User: How can a nanobody grip a patch of beta strands where greasy side chains lie among charged ones? The target is a bacterial DUF3850 domain-containing protein.
Target sequence: MARHELKILPQYFDAQLSGAKPFEVRCFDRDYQVGDEILLREIHPPYNVARPGAYTGRTILLIITYLLSGHDFEGIATGYVVLGTKFIAEAVSPNETKN
Starting nanobody: EVQLVESGGGVVQPGGSLRLSCAASGSTFSVILSAWYRQAPGKQRELVALILYNGRTHSADSVKGRFTISRVNAKDTVYLQMNSLRPEDTALYYCYMMFARGLGSREYWGQGTLVTVSS

The predicted pose of the binder on its target:
């Protein structure tokens, strides 16, 4: 089982944190599997004048609980996957999620 | 069918210690997450501590430094070491495990073991 680092914009970070968005839609460019960890790293939007695209320091650790891919389900575009997720922890330091 | 069997609850004085244990019985494979939750009367069930398949842990702020979750025997048994117990730790403690299952997962809960902290 692996850990995947993914970038996320603040609006979607907040939705994951609140539980309103217990899923991720991503390009299936990695070998995602149930039980893998996702470390979501929040970034500033590219139009932020001070720090475009920079990490904010906020992170969420998730576990993948379900996979629904475009290869398995007609309603999902080929090459994309919907990852069902369970929230594990919010951290402002990667050390808590690593150790 | 997976069943979780908790033990180790009881009555203890403030400042005391208890060790809860939870064993999965039946065919248990691919445990991805084990945890302890608790529920005090009139309150919502809350996460106490969790341990991932890779051994990483997370604990609620209210128990950090006092409670430690650990795992042995190929992820079939999980423990909660509870030190420096306080009256507010009084609750039913539930074992939780999540298992990988095909393209999805399954969650299992224990029946609960009571911890009472009082003088």
């Amino acid at each position: 089982m692996a850990r995947h680092e993914l970038k996320i914009l603040p609006q979607y970070f907040d939705a994951q944190l609140s539980g309103a968005k217990p899923f991720e839609v991503r390009c299936f460019d990695r070998d995602y599997q149930v039980g893998d960890e996702i470390l979501l790293r929040e970034i500033h939007p590219p139009y932020n004048v001070a720090r475009p695209g920079a990490y904010t320091g906020r992170t969420i650790l998730l576990i993948i609980t379900y996979l629904l891919s475009g290869h398995d389900f007609e309603g999902i575009a080929t090459g994309y996957v919907v990852l069902g997720t369970k929230f594990i922890a919010e951290a402002v330091s990667p050390n808590e999620t690593k150790n | 069918e997976v069943q979780l069997v908790e033990s180790g609850g009881g009555v203890v004085q403030p400042g005391g210690s208890l060790r809860l244990s939870c064993a999965a019985s039946g065919s248990t494979f691919s445990v991805i997450l084990s945890a302890w939750y608790r529920q005090a009367p009139g309150k919502q069930r809350e996460l106490v501590a969790l341990i991932l398949y890779n051994g990483r842990t997370h604990s609620a702020d209210s128990v950090k430094g006092r409670f430690t979750i650990s795992r042995v025997n190929a992820k079939d048994t999980v423990y909660l070491q509870m030190n420096s117990l306080r009256p507010e730790d009084t609750a039913l403690y539930y074992c939780y495990m999540m298992f990988a299952r095909g393209l999805g997962s399954r969650e299992y809960w224990g029946q609960g073991t009571l911890v009472t902290v009082s003088s």

Reply: It has to cover hydrophobic surface while giving the polar groups it buries new partners in place of water. The starting design lays its three binding loops, the CDRs, across target residues including Ile63 and Ile88, acidic Glu37 and basic Lys86. Every structure and outcome here is computed, not measured. Numbering runs sequentially along each chain, not by an antibody scheme.

User: Each mutant is built on the incumbent, the best nanobody so far. Is His58→Val harmful or helpful to the complex?

Reply: Helpful, by prediction, so it becomes the incumbent. In CDR2, histidine rests against the target's Ala89, whereas valine only grazes Ala89 and Ile88. The binder's Leu52 gains contact with Ile88, while its Tyr96 leaves the target's Lys86. A small nonpolar residue may let the loop settle better.

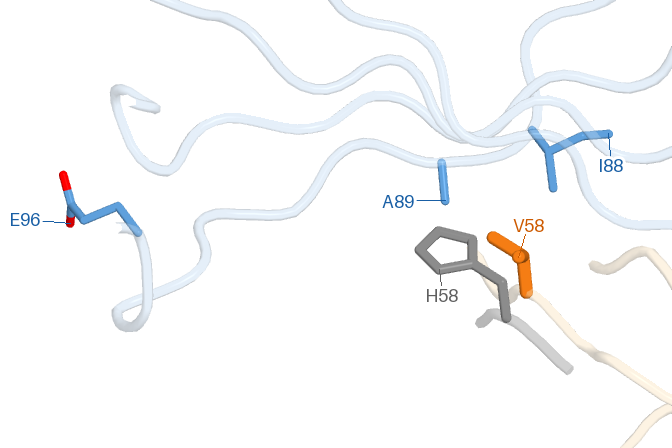
His58→Val near the target's Ile88 and Ala89, with the old side chain gray, the new one orange and target residues blue. These views use one predicted model apiece and draw its polar contacts as dashes; the description keeps to bonds found in a majority of the models.

User: Could Leu33→Thr with Tyr53→Asn boost affinity?

Reply: No, predicted binding falls sharply. In CDR1, residue 33 trades the target's Lys86 for Ile63. In CDR2, residue 53 still touches the target's Met1 but loses a hydrogen bond to its backbone. The binder's Glu107 gains a salt bridge to Lys86, evidently without compensating. Either swap could be responsible.

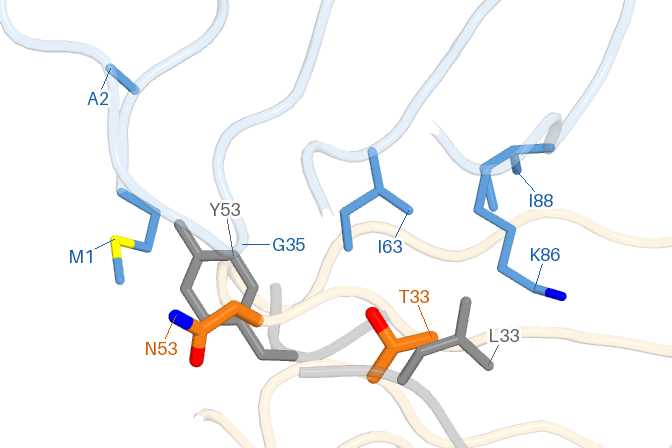
Leu33→Thr and Tyr53→Asn with the target's Met1, Ile63 and Lys86.

User: Does Ile32→Phe with Leu103→Val tend to improve or spoil binding?

Reply: It spoils predicted binding badly, leaving no reliable model of the complex. Ile32 in CDR1 normally lies against the target's Met1 and Gly35, and Leu103 in CDR3 shares a backbone hydrogen bond with the target's Leu67. The ring might crowd the site or valine might disturb that pairing.

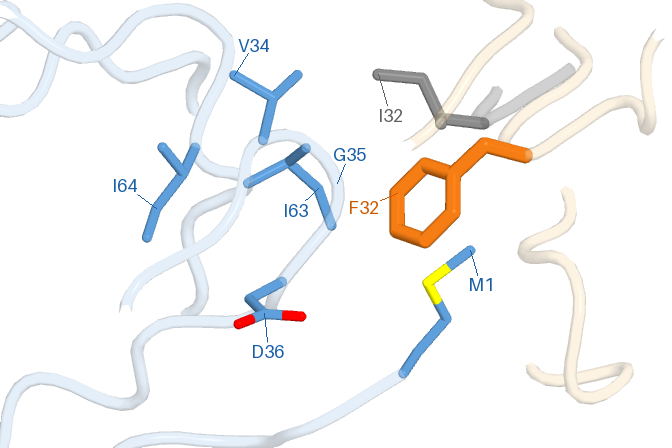
Ile32→Phe near the target's Met1, Gly35 and Ile63.

User: Does the mutant with Leu33→Phe and Tyr53→Arg hold on more tightly?

Reply: Seemingly not; its modelled grip loosens. Phe33 keeps the target's Lys86 and reaches Ile88, which the binder's Leu52 loses. Arg53 merely brushes the target's Met1, without tyrosine's hydrogen bond. The new ring may displace a useful contact, though the swaps' effects can't be separated.

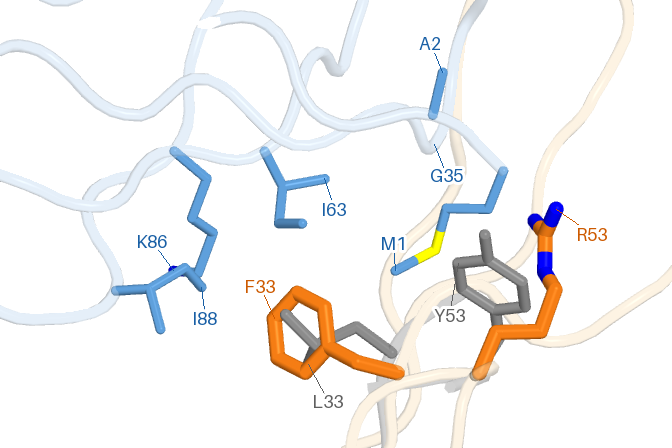
Leu33→Phe and Tyr53→Arg with the target's Met1, Lys86 and Ile88.

User: Is Val58→Tyr helpful or harmful?

Reply: Harmful, in the prediction. Tyrosine presses against the target's Leu61, Ile88 and Ala89, covering more than valine does, and the binder's Tyr96 regains Lys86. But Leu52 again loses the target's Ile88, suggesting that bulk here comes at a neighbor's expense.

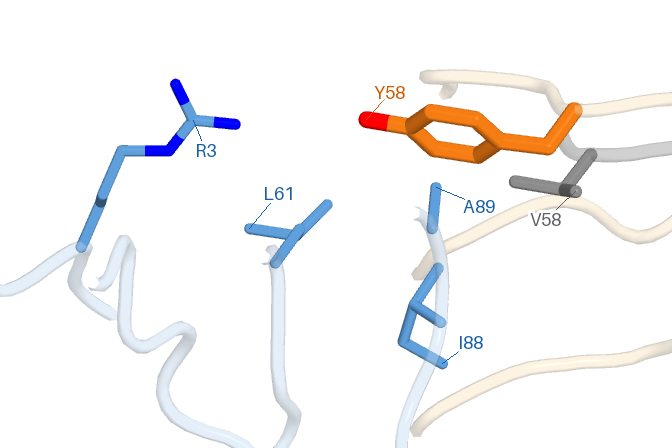
Val58→Tyr beside the target's Leu61, Ile88 and Ala89.

User: Could Leu50→Trp strengthen binding?

Reply: No, it is expected to weaken binding greatly, and no trustworthy arrangement emerges. Leu50 in CDR2 meets the target's Ile88, pairing two aliphatic side chains. Tryptophan's rigid double ring probably needs more room than is available.

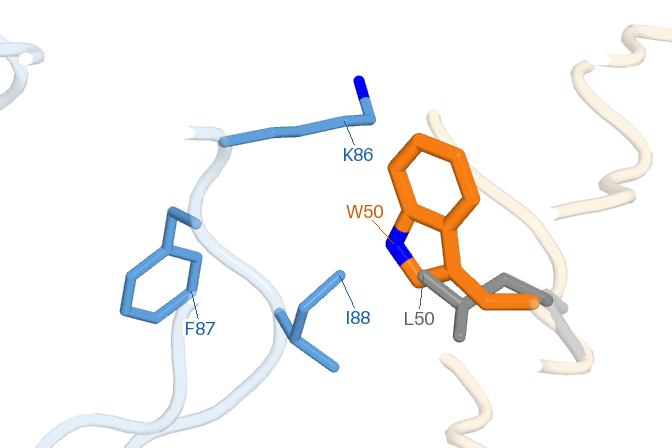
Leu50→Trp laid onto the earlier design's pose, near the target's Lys86, Phe87 and Ile88.

User: Do Tyr53→Ser and Met98→Ile together improve or spoil things?

Reply: They improve predicted binding, and both pass into the new incumbent. Ser53 gives up tyrosine's hold on the target's Met1, so that hydrogen bond is dispensable here. In CDR3, residue 98 switches from the target's Thr65 to Lys86, whose hydrocarbon stem can suit isoleucine. The binder's Ile32, Asn54 and Tyr96 gain contacts with the target's Ile63, Met1 and Lys86, respectively. Neither swap can take the credit alone.

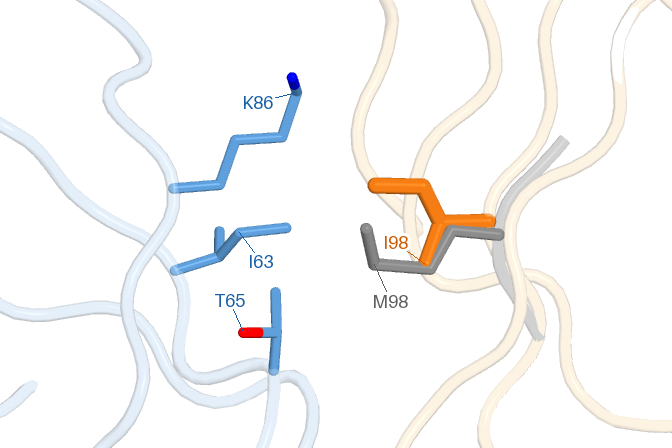
Met98→Ile with the target's Ile63, Thr65 and Lys86.

User: Does the Leu33→Arg mutant grip more tightly?

Reply: Seemingly not; predicted binding drops steeply, with no dependable docking. The incumbent's Leu33 spans the target's Ile63 and Lys86. Arginine would put a positive charge between a greasy residue and another positive charge, a plausible reason for the loss.

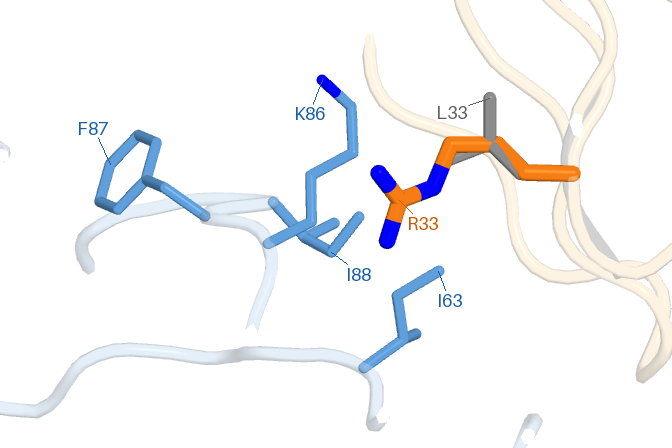
Leu33→Arg laid onto the earlier design's pose, near the target's Ile63, Lys86 and Ile88.

User: Is Asn54→Asp harmful or helpful?

Reply: Very harmful, as modelled. Asn54 in CDR2 touches the target's Met1 and hydrogen-bonds to Glu37. Aspartate is similar in shape but sets a negative charge beside that glutamate. Repulsion probably unsettles the neighborhood: the binder's Leu52 loses Glu37 and Ile63, and its Leu33 loses Lys86.

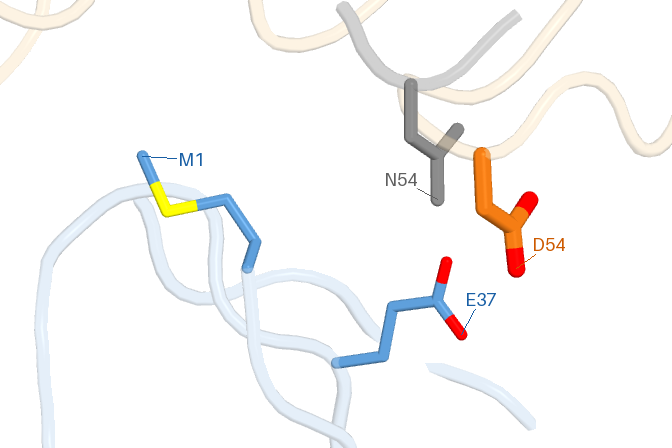
Asn54→Asp with the target's Met1 and Glu37.

User: Could Val58→Leu raise affinity?

Reply: No, it is predicted to reduce it. In this incumbent, valine sits against the target's Ala89. Leucine meets Ile88 instead, and the binder's Arg56 loses the target's Leu61. Both side chains are nonpolar, so size or shape likely makes the difference.

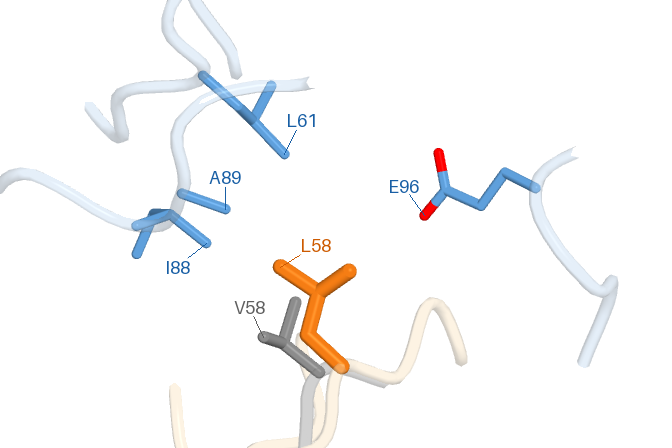
Val58→Leu near the target's Leu61, Ile88 and Ala89.

User: Does going back with Val58→His improve or spoil binding?

Reply: It spoils it in the model. Histidine touches the target's Ala89 just as valine does, but the binder's Leu33, Leu52 and Leu103 lose their packing against Lys86, Ile63 and Leu67, respectively. Position 58 seems to influence how the whole nanobody sits.

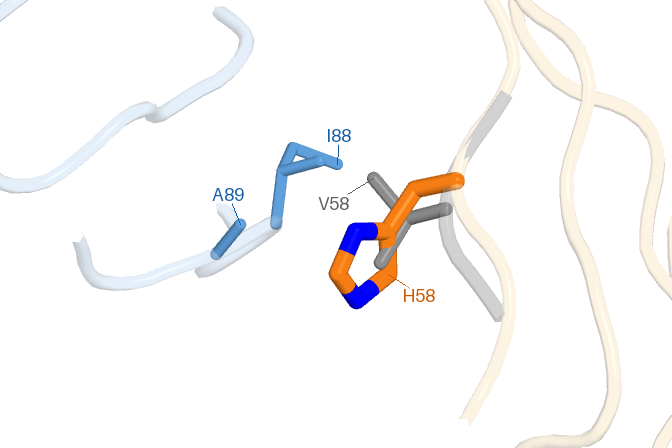
Val58→His beside the target's Ile88 and Ala89.

User: Does the Arg56→Gln mutant hold the target more firmly?

Reply: Seemingly not; the computed hold weakens. Arg56 in CDR2 lies against the target's Leu61 and forms a salt bridge with Glu37, despite the like charge of the target's Arg3 nearby. Glutamine hydrogen-bonds to Arg3 but gives up the rest. The bridge and packing apparently outweigh the repulsion.

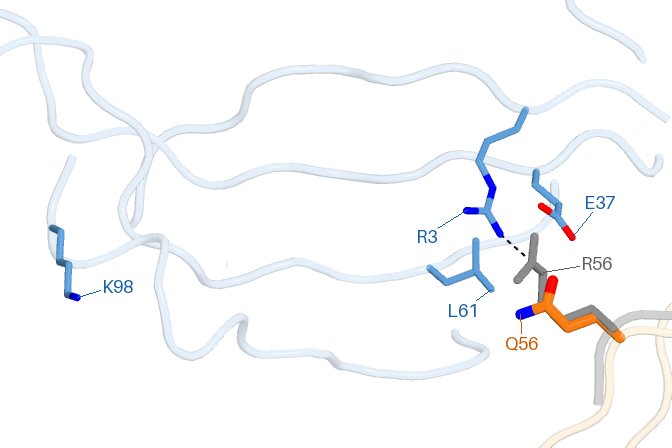
Arg56→Gln among the target's Arg3, Glu37 and Leu61.

User: Is Asn54→Ser with Leu103→Arg helpful or harmful?

Reply: Helpful, by prediction, and this mutant becomes the incumbent. Ser54 leaves the target's Met1 but keeps the hydrogen bond to Glu37. Arg103 preserves leucine's backbone bond and packing with the target's Leu67, and adds a salt bridge to Asp72 in a target loop. That charge pair is an attractive explanation, but neither swap is tested alone.

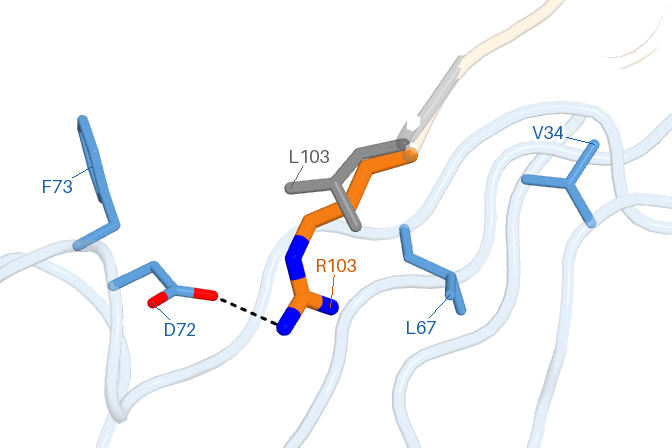
Leu103→Arg with the target's Leu67 and Asp72.

User: Could Leu52→Phe boost binding?

Reply: No, predicted binding is far weaker. Leu52 in CDR2 nestles among the target's Glu37, Ile63 and Ile88. Phenylalanine keeps these and adds Leu61, but the binder's Leu33 loses Lys86 and its Arg56 comes against the target's Arg3. The ring may shift the fit, though the contacts don't fully explain so large a drop.

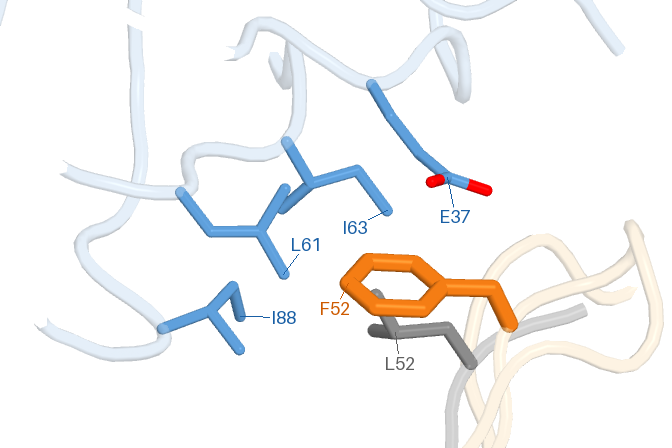
Leu52→Phe among the target's Glu37, Leu61, Ile63 and Ile88.

User: Does Ser105→Asn tend to improve or spoil the interaction?

Reply: It spoils predicted binding severely, and no convincing complex forms. Ser105 in CDR3 sits against the target's Thr65 and hydrogen-bonds to its backbone through both main chain and side chain. Such close pairing along a strand probably leaves little room for anything larger.

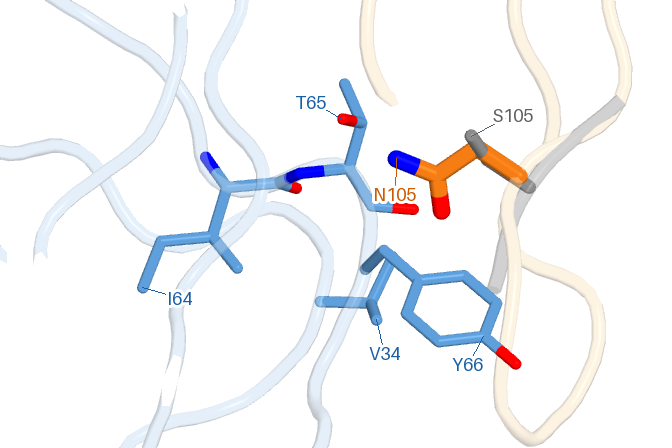
Ser105→Asn laid onto the earlier design's pose, near the target's Ile64, Thr65 and Tyr66.

User: Does the mutant with Ile32→Val and Ser105→Met cling more tightly?

Reply: Seemingly not; its modelled grip is much looser. Val32 keeps the target's Gly35 but no longer reaches Ile63. Met105 touches Thr65 without serine's hydrogen bonds. The binder's Leu33 and Leu52 also shed contacts. This fits a need for serine at 105, although the shorter residue 32 may contribute.

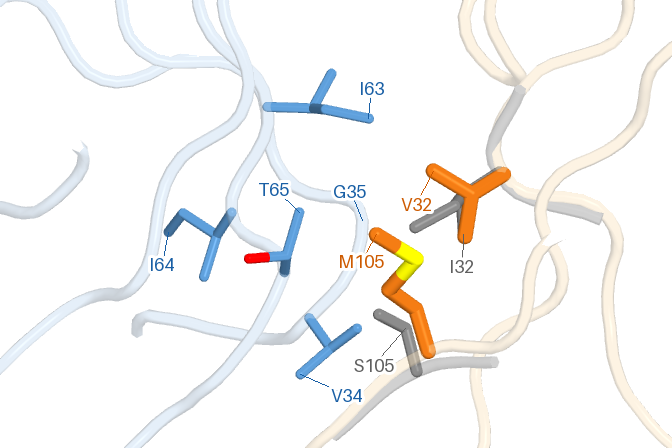
Ile32→Val and Ser105→Met with the target's Gly35, Ile63 and Thr65.

User: Is Ile32→Asn with Ser53→Ile harmful or helpful?

Reply: Strongly harmful, by prediction, with no credible bound structure. Asparagine would put a polar amide where Ile32 covers the target's Gly35 and Ile63. Isoleucine would add bulk where Ser53 only skims the target's Met1 and Gly35. Either could upset the fit.

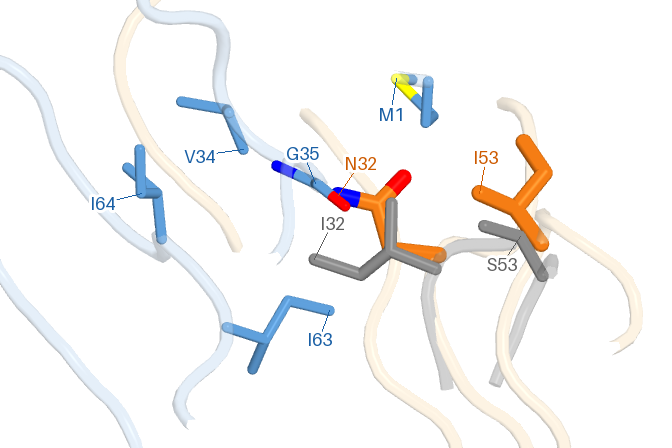
Ile32→Asn and Ser53→Ile near the target's Met1, Gly35 and Ile63.

User: Could Ser30→Thr with Arg101→Lys increase affinity?

Reply: No, predicted binding stays about level, and the incumbent stands. Ser30 in CDR1 has no lasting target contact, and threonine just grazes the target's Met1. Neither arginine nor lysine at 101 in CDR3 engages steadily. These conservative swaps probably lie too far from the core to matter.

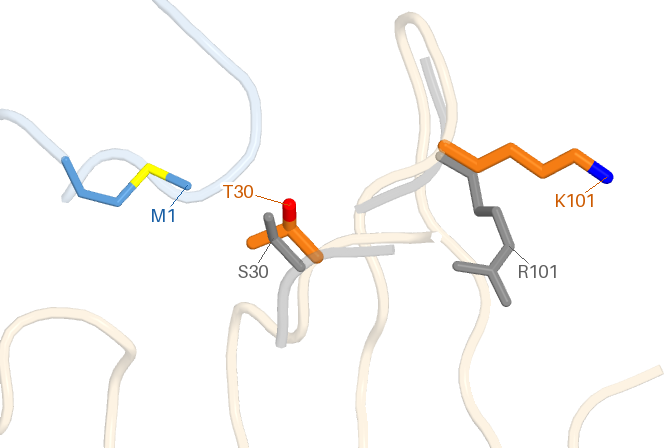
Ser30→Thr and Arg101→Lys with the target's Met1.

User: Which design comes out best overall?

Reply: The one carrying Tyr53→Ser, Asn54→Ser, His58→Val, Met98→Ile and Leu103→Arg. It is predicted to bind far better than the starting nanobody, with a confidently modelled interface.
Its sequence: EVQLVESGGGVVQPGGSLRLSCAASGSTFSVILSAWYRQAPGKQRELVALILSSGRTVSADSVKGRFTISRVNAKDTVYLQMNSLRPEDTALYYCYMIFARGRGSREYWGQGTLVTVSS

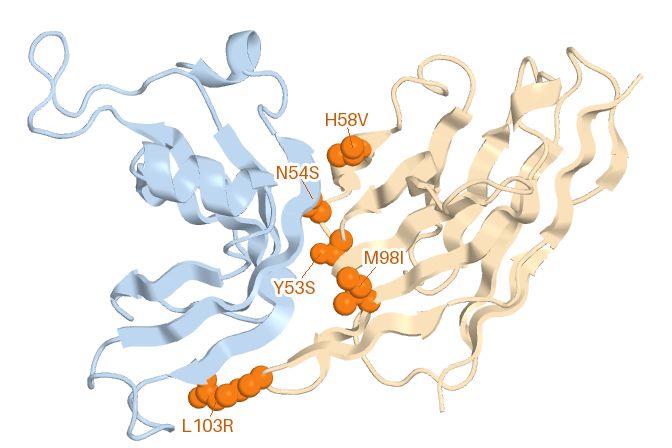
The whole final complex, with the target pale blue, the binder pale orange and side chains that differ from the start as orange spheres.

User: What does this target want from a binder?

Reply: The predictions favor a snug, largely aliphatic core. The binder's Ile32, Leu33, Leu50 and Leu52 cover the target's Gly35, Ile63, Lys86 and Ile88, with Tyr96 and Ile98 also against Lys86. Beside that core, compact valine does best of the residues tried at binder position 58.

Around it, they favor matched polar partners. The target's Glu37 takes a neutral hydrogen-bond donor at binder position 54 and arginine at 56. CDR3 pairs with the target's backbone through little Ser105 at Thr65 and through Arg103 at Leu67, with the arginine also reaching Asp72. Support for Ser53, Ser54, Ile98 and Arg103 comes only from paired swaps.

They disfavor larger rings at binder positions 50 and 52, extra bulk at 58 or 105, a positive charge at 33 near the target's Lys86, and a negative one at 54 near its Glu37. Added contact is a poor guide here when it costs neighboring residues their fit.